Substitutions in a minibinder against a RelE/StbE family toxin

The target is a type II toxin-antitoxin system mRNA interferase toxin of the RelE/StbE family, from Chloroflexota.

Target sequence: MPHRIEISPSAGKDLKRLPLQVCERLEADILALADDPYPKGVHKIQGTQRAYRIRIGSYRIVYEVYKEQQVVVILRVARRSKSTYKGI

Starting binder sequence: SERKKEINQMKFQLESPSARFFMLRLLERREGKDSEIVKAYKEIVEKLEKGEISLEEAKKEVEKLL

Co-folded model of the target and the binder:
Amino acid sequence: MPHRIEISPSAGKDLKRLPLQVCERLEADILALADDPYPKGVHKIQGTQRAYRIRIGSYRIVYEVYKEQQVVVILRVARRSKSTYKGI
Amino acid sequence: SERKKEINQMKFQLESPSARFFMLRLLERREGKDSEIVKAYKEIVEKLEKGEISLEEAKKEVEKLL
Repeated sequence: MPHRIEISPSAGKDLKRLPLQVCERLEADILALADDPYPKGVHKIQGTQRAYRIRIGSYRIVYEVYKEQQVVVILRVARRSKSTYKGI
Repeated sequence: SERKKEINQMKFQLESPSARFFMLRLLERREGKDSEIVKAYKEIVEKLEKGEISLEEAKKEVEKLL
């Protein structure tokens, strides 16, 4: 049963700032989290109940998985070097 | 409600080309490209991109999809 993808306010802001070409390159992998929220290479973010991150090229996608509700909430879509100091 | 949350996201994501591209792909994957909501959203996005309606008019049209 696929998960529903939801976009958090912070991820929505991140998406608005992306060049369209970058967004076109990322979208399929982000949306595939609906079918498999734990793809190869996923990392669980320590100190959280349900937060994970994946890398897609030079970008890092941070999200939460709500297994009982079958929801994935995208929290951040950011270049990897910029997100280091925000803890996610 | 889940529908209202979806409509609010659809409105917010109209604000940039990247965000509305992503939202349309999300809806197509979830609802099917021939669904009524996808066809309606796509028409609103196309009018917005052609300059036929303003961003605020597009958001009002999205609210009608509730």

Every structure and binding outcome here comes from prediction rather than measurement.

Upon changing binder Gln9 to Lys and Arg30 to Gln, the complex is predicted to form far more readily. Arg30, in the binder's second helix, sat against target Arg4, positive charge beside positive charge. The neutral Gln30 keeps that packing and adds a hydrogen bond to the backbone of target Ile5, while the salt bridge to Arg4 passes from binder Glu2 to Glu31. In the first helix, Gln9 packed against target Ile7 and hydrogen bonded to its backbone, whereas Lys9 only grazes it in this model. Relief of repulsion is a plausible explanation, though the substitutions are not tested separately. Both are carried forward.

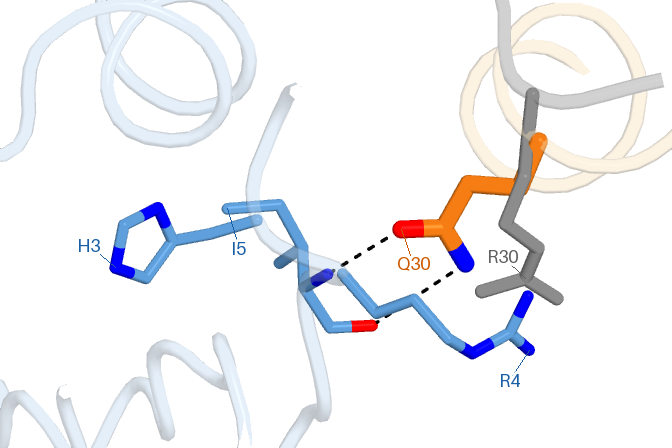
Arg30 to Gln beside target His3, Arg4 and Ile5, with the old side chain in gray, the new one in orange and target residues in blue. These views use one predicted model apiece and draw its polar contacts as dashes; the text goes by what most predictions agree on, which may be fewer bonds.

In silico, binder Ser18 to Asp with Arg25 to Asp should lower affinity sharply. Ser18, near the start of the second helix, hydrogen bonds to the backbone of target Leu18, Pro19 and Leu20, and Arg25 lies against target Glu27. The variant cannot be placed with confidence. A carboxylate could be unwelcome beside either backbone carbonyls or a glutamate, so either change may be responsible, and neither is kept.

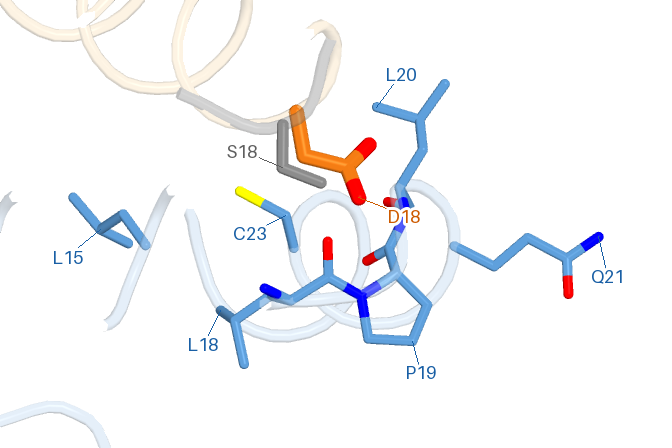
Ser18 to Asp, laid onto the earlier design's pose, with target Leu15, Leu18, Pro19, Leu20 and Cys23.

My guess, from the prediction, is that binder Glu6 to Leu strengthens binding. By now this first-helix position makes no consistent contact with the target, as either residue. The one new feature is binder Glu2 approaching the target's own Glu6, a like-charge pairing that should hardly help. The contacts do not explain the gain, but Leu6 joins the best design so far.

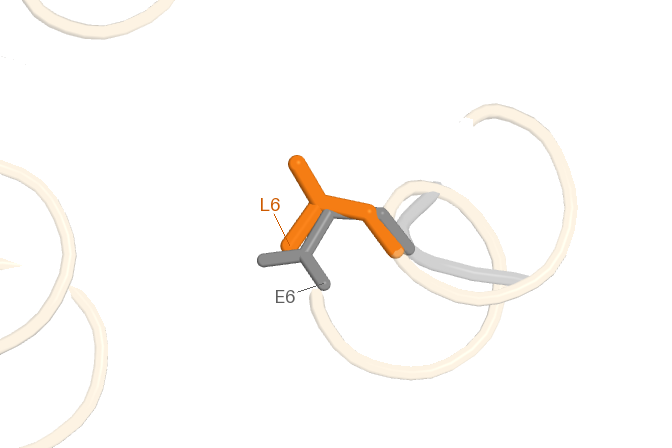
Binder Glu6 to Leu, with no target residue near enough to draw.

Relative to the best design so far, binder Arg25 to Lys with Leu26 to Ile greatly weakens the predicted association. Lys25 still rests on target Glu27. Leu26 packed against target Ile5, Ile7 and Leu31, and Ile26 no longer reaches Leu31. Farther away, binder Phe12, Ser16 and Ser18 lose contacts too. Branching closer to the backbone may spoil the fit at position 26, although the lysine could share the blame. Both are dropped.

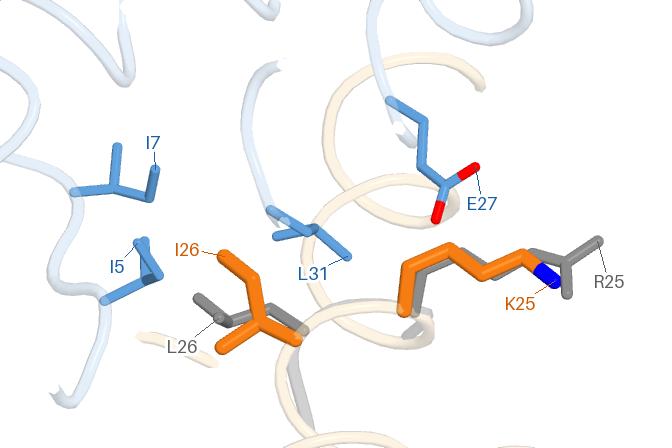
Leu26 to Ile and Arg25 to Lys, with target Ile5, Ile7, Glu27 and Leu31.

Benchmarked against the best design so far, the binder Phe12 to Trp variant ranks about equally for predicted binding. Phe12, in the first helix, lies across target Gly12, Lys13 and Lys16. The larger indole only brushes Lys16, while binder Gln13 comes to rest on Gly12. That may compensate, or the exact fit of this ring may matter little. Phe12 stays.

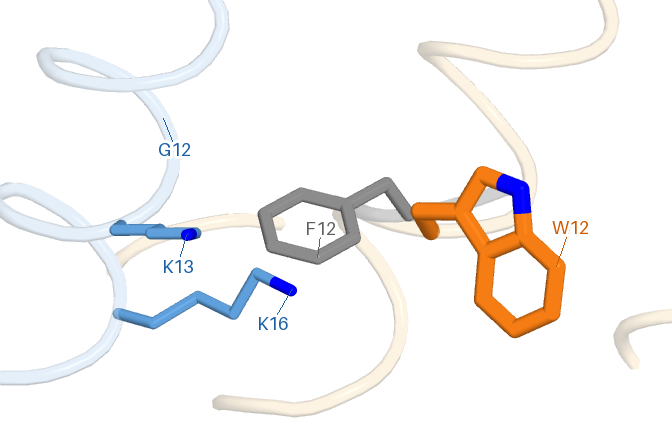
Phe12 to Trp, with target Gly12, Lys13 and Lys16.

Once binder Phe21 to Glu is introduced, the design is expected to bind far more loosely. From the second helix, Phe21 covers target Leu20, Cys23, Glu24 and Glu27. Glu21 holds no lasting contact, and binder Arg29 also comes off target Leu31. I infer that this surface needs a broad nonpolar face, and that an acid beside the target's glutamates adds a further penalty. Phe21 is retained.

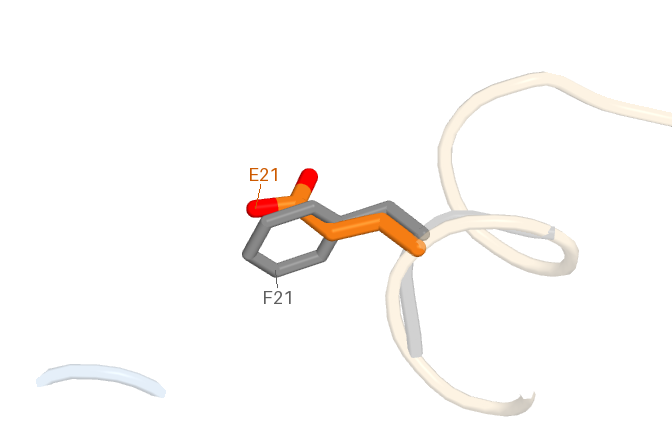
Phe21 to Glu, with the old binder laid onto the new pose and no target residue within drawing distance.

Upon changing binder Phe22 to Asn, the modelled complex forms much less readily. Phe22 sits in the middle of the interface, among target Ile7, Leu15, Cys23, Glu27, Ile30 and Leu31. With asparagine there is no reliable pose. A small polar amide would leave this largely hydrophobic pocket underfilled, which probably accounts for the loss. The substitution is discarded.

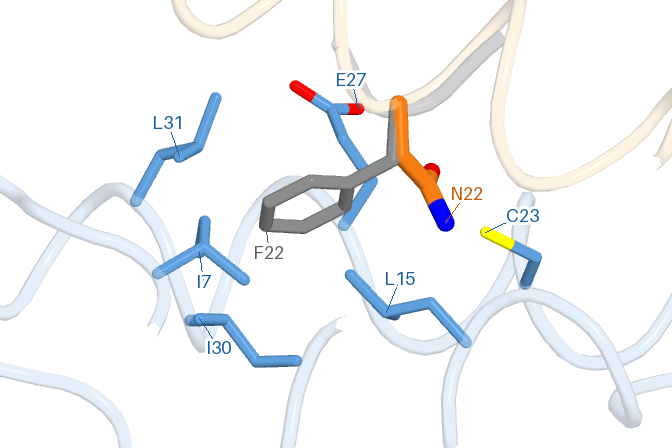
Phe22 to Asn, laid onto the earlier design's pose, with target Ile7, Leu15, Cys23, Glu27, Ile30 and Leu31.

In silico, binder Arg25 to Leu should reduce affinity severely. Arg25 shows only packing against target Glu27, yet replacing it is enough to make the binding mode uncertain. Its long, positively charged side chain presumably suits that acidic surface in a way leucine cannot. The earlier lysine variant also changed position 26, so it does not tell us whether charge alone would suffice. Arg25 remains.

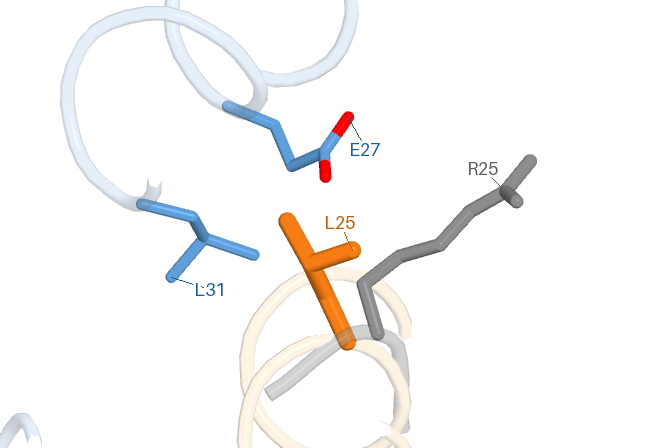
Arg25 to Leu, laid onto the earlier design's pose, with target Glu27 and Leu31.

My reading of the model is that binder Ala19 to Gly with Gln30 to Arg weakens binding a great deal. Ala19, early in the second helix, touched target Lys16, and Gln30 engaged target Arg4 and Ile5. Neither replacement keeps a stable contact. The binder shifts, and its Phe12, Glu15 and Ser16 all give up contacts with Lys16. Glycine may loosen the helix, and arginine restores a charge that previously sat beside Arg4, but their effects cannot be separated. Neither is adopted.

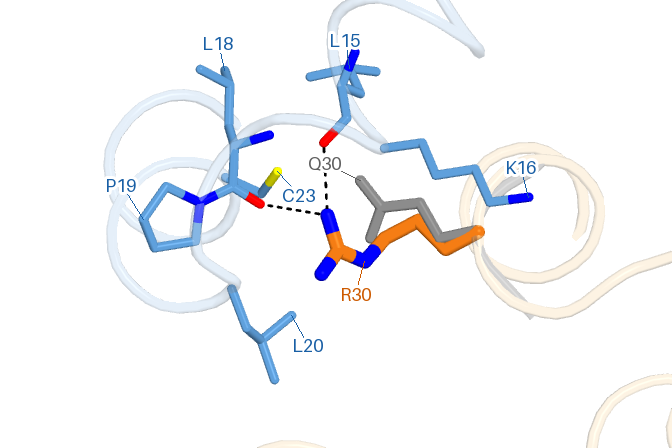
Gln30 to Arg, with the old binder laid onto the new pose, and target Leu15, Lys16, Leu18, Pro19, Leu20 and Cys23.

Compared with the best design so far, binder Leu26 to Arg leaves the computed association much weaker. Leucine is well matched to the patch formed by target Ile5, Ile7 and Leu31, and the arginine variant finds no convincing placement. A long, charged side chain is likely hard to accommodate there, particularly with target Arg4 nearby. Leu26 is kept.

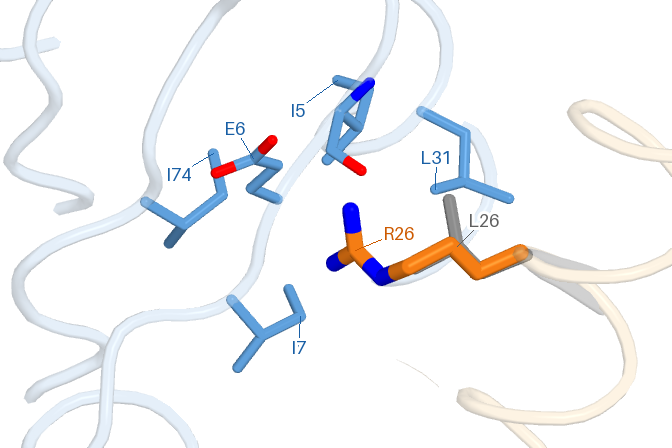
Leu26 to Arg, laid onto the earlier design's pose, with target Ile5, Glu6, Ile7, Leu31 and Ile74.

Set against the best design so far, the binder Leu26 to Ser variant ranks far lower for predicted binding. Ser26 touches target Arg4 and Ile5 and hydrogen bonds to the Ile5 backbone, but it loses Ile7 and Leu31. The binder moves, with its Phe12 leaving target Gly12 and Lys13 for Pro9. The new hydrogen bond apparently cannot replace the hydrophobic packing. Together with the arginine and isoleucine variants, this suggests that both leucine's nonpolar character and its shape matter, and it stays.

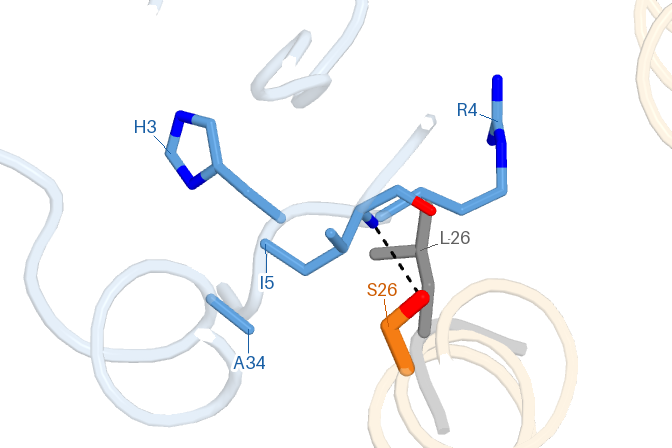
Leu26 to Ser, with the old binder laid onto the new pose, and target His3, Arg4, Ile5 and Ala34.

With binder Gln30 to Ala in place, the design is predicted to hold the target far more loosely. Gln30 packs against Arg4 and Ile5 on a target strand and hydrogen bonds to the Ile5 backbone. With alanine, the model loses confidence in the pose. Alanine avoids a positive charge just as glutamine does, so removing repulsion seems to be only part of the story, and the amide's reach and hydrogen bonding probably contribute. Gln30 is retained.

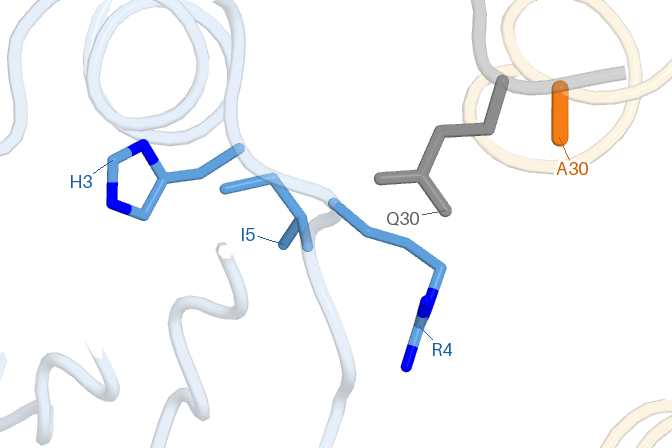
Gln30 to Ala, with target His3, Arg4 and Ile5.

Upon changing binder Ser18 to Thr and Glu31 to Lys, the complex is computed to form far less readily. No dependable pose emerges. Threonine keeps the hydroxyl but adds a methyl group where Ser18 fits closely against the backbone of target Leu18 to Leu20. In the second helix, lysine reverses the charge that paired Glu31 with target Arg4. Crowding, repulsion or both could be at work, and both substitutions are set aside.

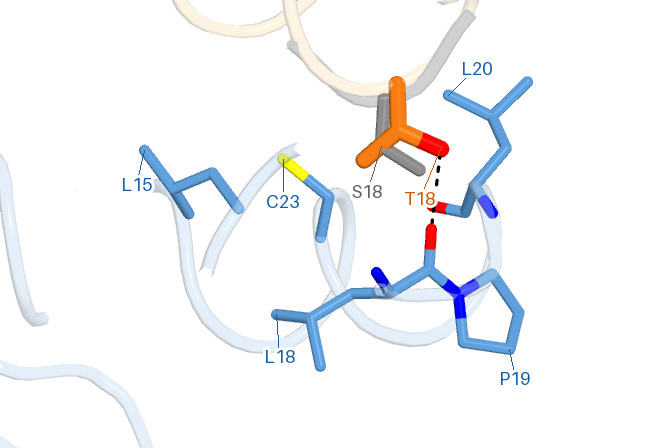
Ser18 to Thr, with target Leu15, Leu18, Pro19, Leu20 and Cys23.

In silico, binder Pro17 to Gln should leave affinity about the same. Pro17 opens the second helix and just skims target Leu20. Gln17 packs against that leucine, but binder Ser18 loses its hydrogen bond to the backbone of target Pro19. The gain and loss may roughly cancel, and Pro17 stays.

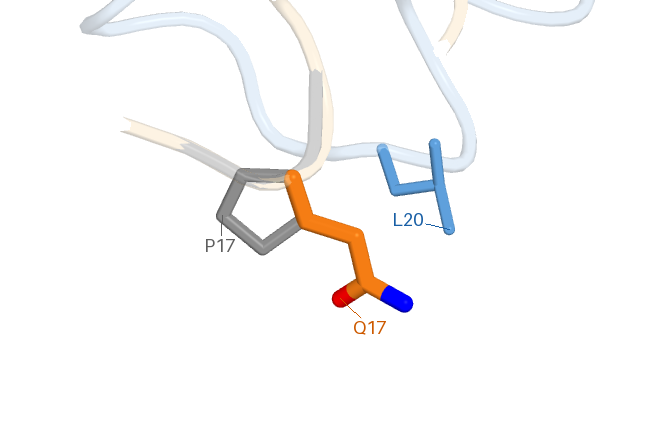
Pro17 to Gln, with target Leu20.

Going by the prediction, my guess is that binder Gln13 to Met strengthens binding. Gln13, in the first helix, makes only glancing contact with target Gly12 and Leu15. Met13 packs against Leu15, which also lines the pocket around binder Phe22. A flexible nonpolar side chain plausibly extends that hydrophobic cluster better than an amide can. Met13 is carried forward.

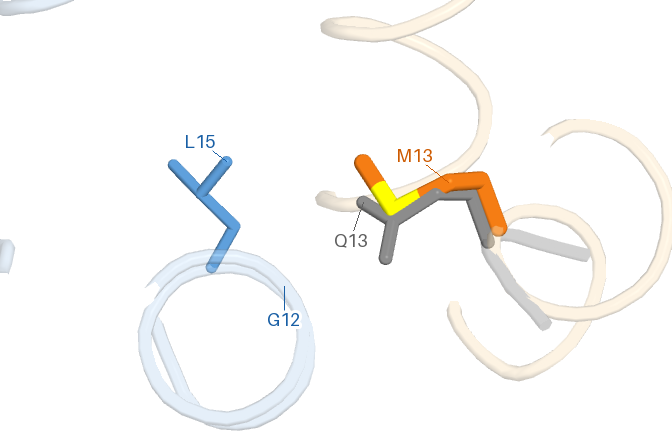
Gln13 to Met, with target Gly12 and Leu15.

Relative to the best design so far, binder Glu15 to Tyr weakens the modelled association. Glu15, at the end of the first helix, both packs against target Lys16 and forms a salt bridge with it. Tyrosine preserves the packing but not the charge pair, and binder Met13 slips off target Leu15. The negative charge seems to be worth more here than an aromatic ring, so Glu15 remains.

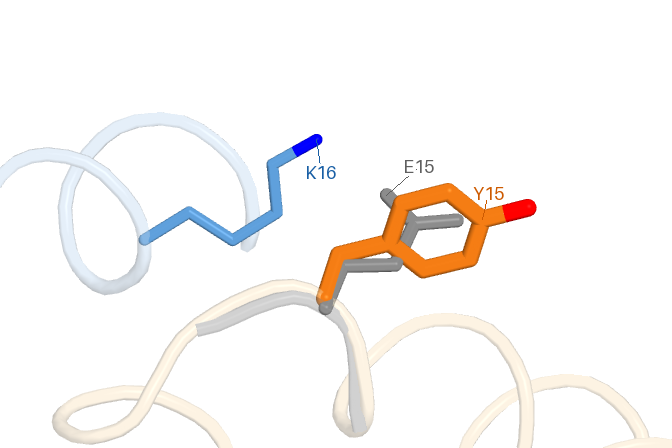
Glu15 to Tyr, with target Lys16.

Benchmarked against the best design so far, the binder Phe22 to Val variant ranks lower for predicted binding. Val22 still touches target Leu15 and Cys23 but falls short of Ile7, Glu27, Ile30 and Leu31. Binder Met13 and Ser18 also lose packing. The penalty is milder than the earlier one for asparagine, which suggests that nonpolar character preserves part of the interaction and that the full ring is needed to fill the pocket. Phe22 is kept.

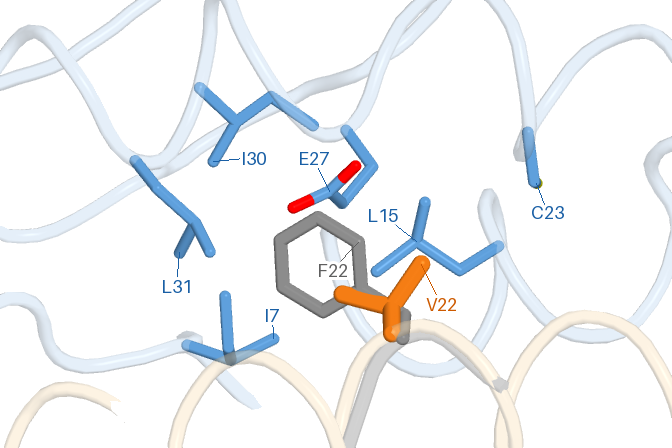
Phe22 to Val, with target Ile7, Leu15, Cys23, Glu27, Ile30 and Leu31.

Once binder Ala19 to Gln and Phe21 to Asn are introduced, the design is expected to bind much more loosely. Gln19 keeps alanine's contact with target Lys16, adds Leu15 and hydrogen bonds to the Gly12 backbone. Asn21, however, only brushes the surface around target Leu20, Glu24 and Glu27 that the ring covered, and binder Met13, Ser16 and Ser18 lose contacts. Given the Glu21 result, I suspect the missing ring, although Gln19 may also disturb its neighbors. Neither is taken forward.

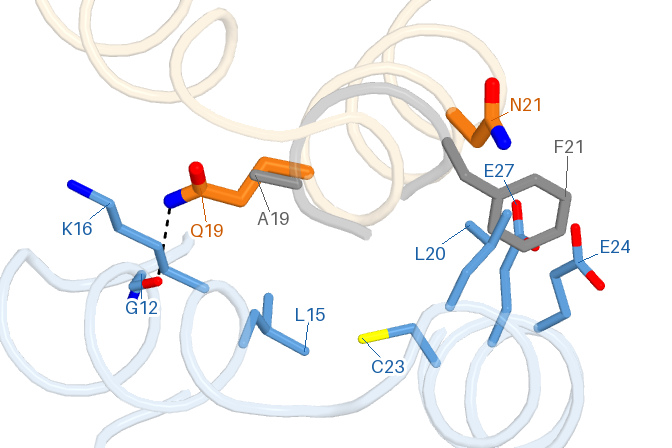
Phe21 to Asn and Ala19 to Gln, with target Gly12, Leu15, Lys16, Leu20, Cys23, Glu24 and Glu27.

Upon changing binder Lys9 to Thr and Ser18 to Ile, the predicted complex forms much less readily. In the best design so far, Lys9 now packs against target Ile7 and hydrogen bonds to its backbone, while the shorter threonine scarcely reaches it. Ile18 touches target Leu20 and Cys23 but makes none of serine's backbone hydrogen bonds. Binder Met13, Ser16 and Phe21 lose contacts as well, and a new salt bridge from binder Arg25 to target Glu27 does not compensate. Lost hydrogen bonding at either position could explain the result, and both substitutions are dropped.

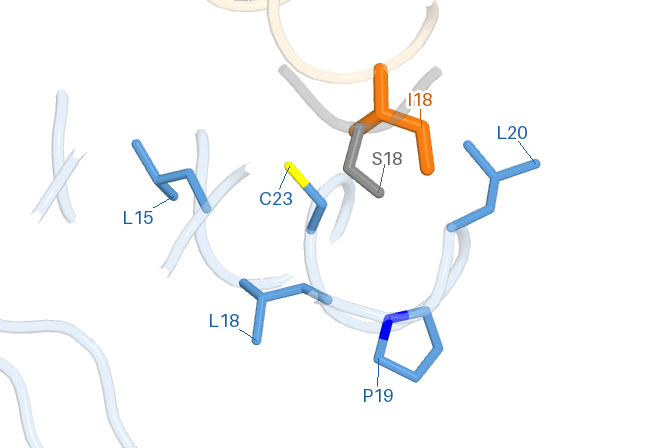
Ser18 to Ile, with target Leu15, Leu18, Pro19, Leu20 and Cys23.

The best design overall carries Glu6 to Leu, Gln9 to Lys, Gln13 to Met and Arg30 to Gln. It is predicted to bind far better than the starting design, and its interface is modelled with confidence.

Final binder sequence: SERKKLINKMKFMLESPSARFFMLRLLERQEGKDSEIVKAYKEIVEKLEKGEISLEEAKKEVEKLL

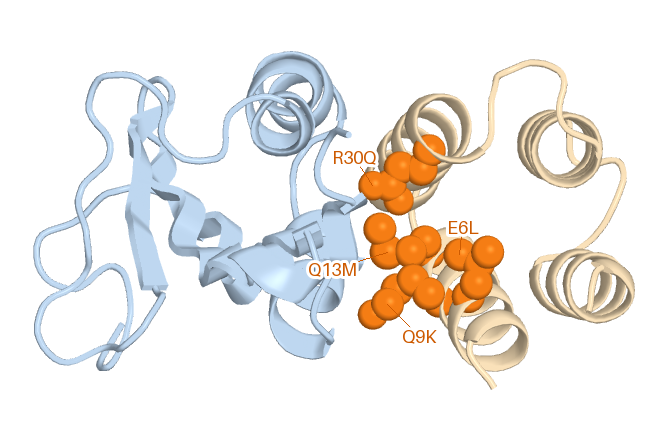
The whole final complex, with the target in pale blue, the binder in pale orange and the side chains that differ from the start as orange spheres.

For this target, the predictions favor a hydrophobic core supplied by the binder's second helix. They call for a large nonpolar ring at position 21 over target Leu20, Cys23, Glu24 and Glu27, another at 22 in the pocket bounded by target Ile7, Leu15, Ile30 and Leu31, and leucine at 26 against target Ile5, Ile7 and Leu31. Methionine at 13 extends the packing onto target Leu15. Small, polar or charged replacements at 21, 22 and 26 are the ones to avoid.

Around that core, the models favor hydrogen bonds to the target's backbone: binder Gln30 to Ile5, Lys9 to Ile7, Ser16 to Lys16, and Ser18 to the stretch from Leu18 to Leu20. A small serine looks the safest choice at 18, though it is only ever replaced alongside another residue. They also favor complementary charges, with binder Glu15 at target Lys16, Arg25 by Glu27, Arg29 at Asp35 and Glu31 at Arg4, and they appear to disfavor a positive charge facing Arg4. Leucine is preferred to glutamate at binder position 6 for reasons the contacts do not reveal, while positions 12 and 17 each accept the one alternative tried with little predicted change.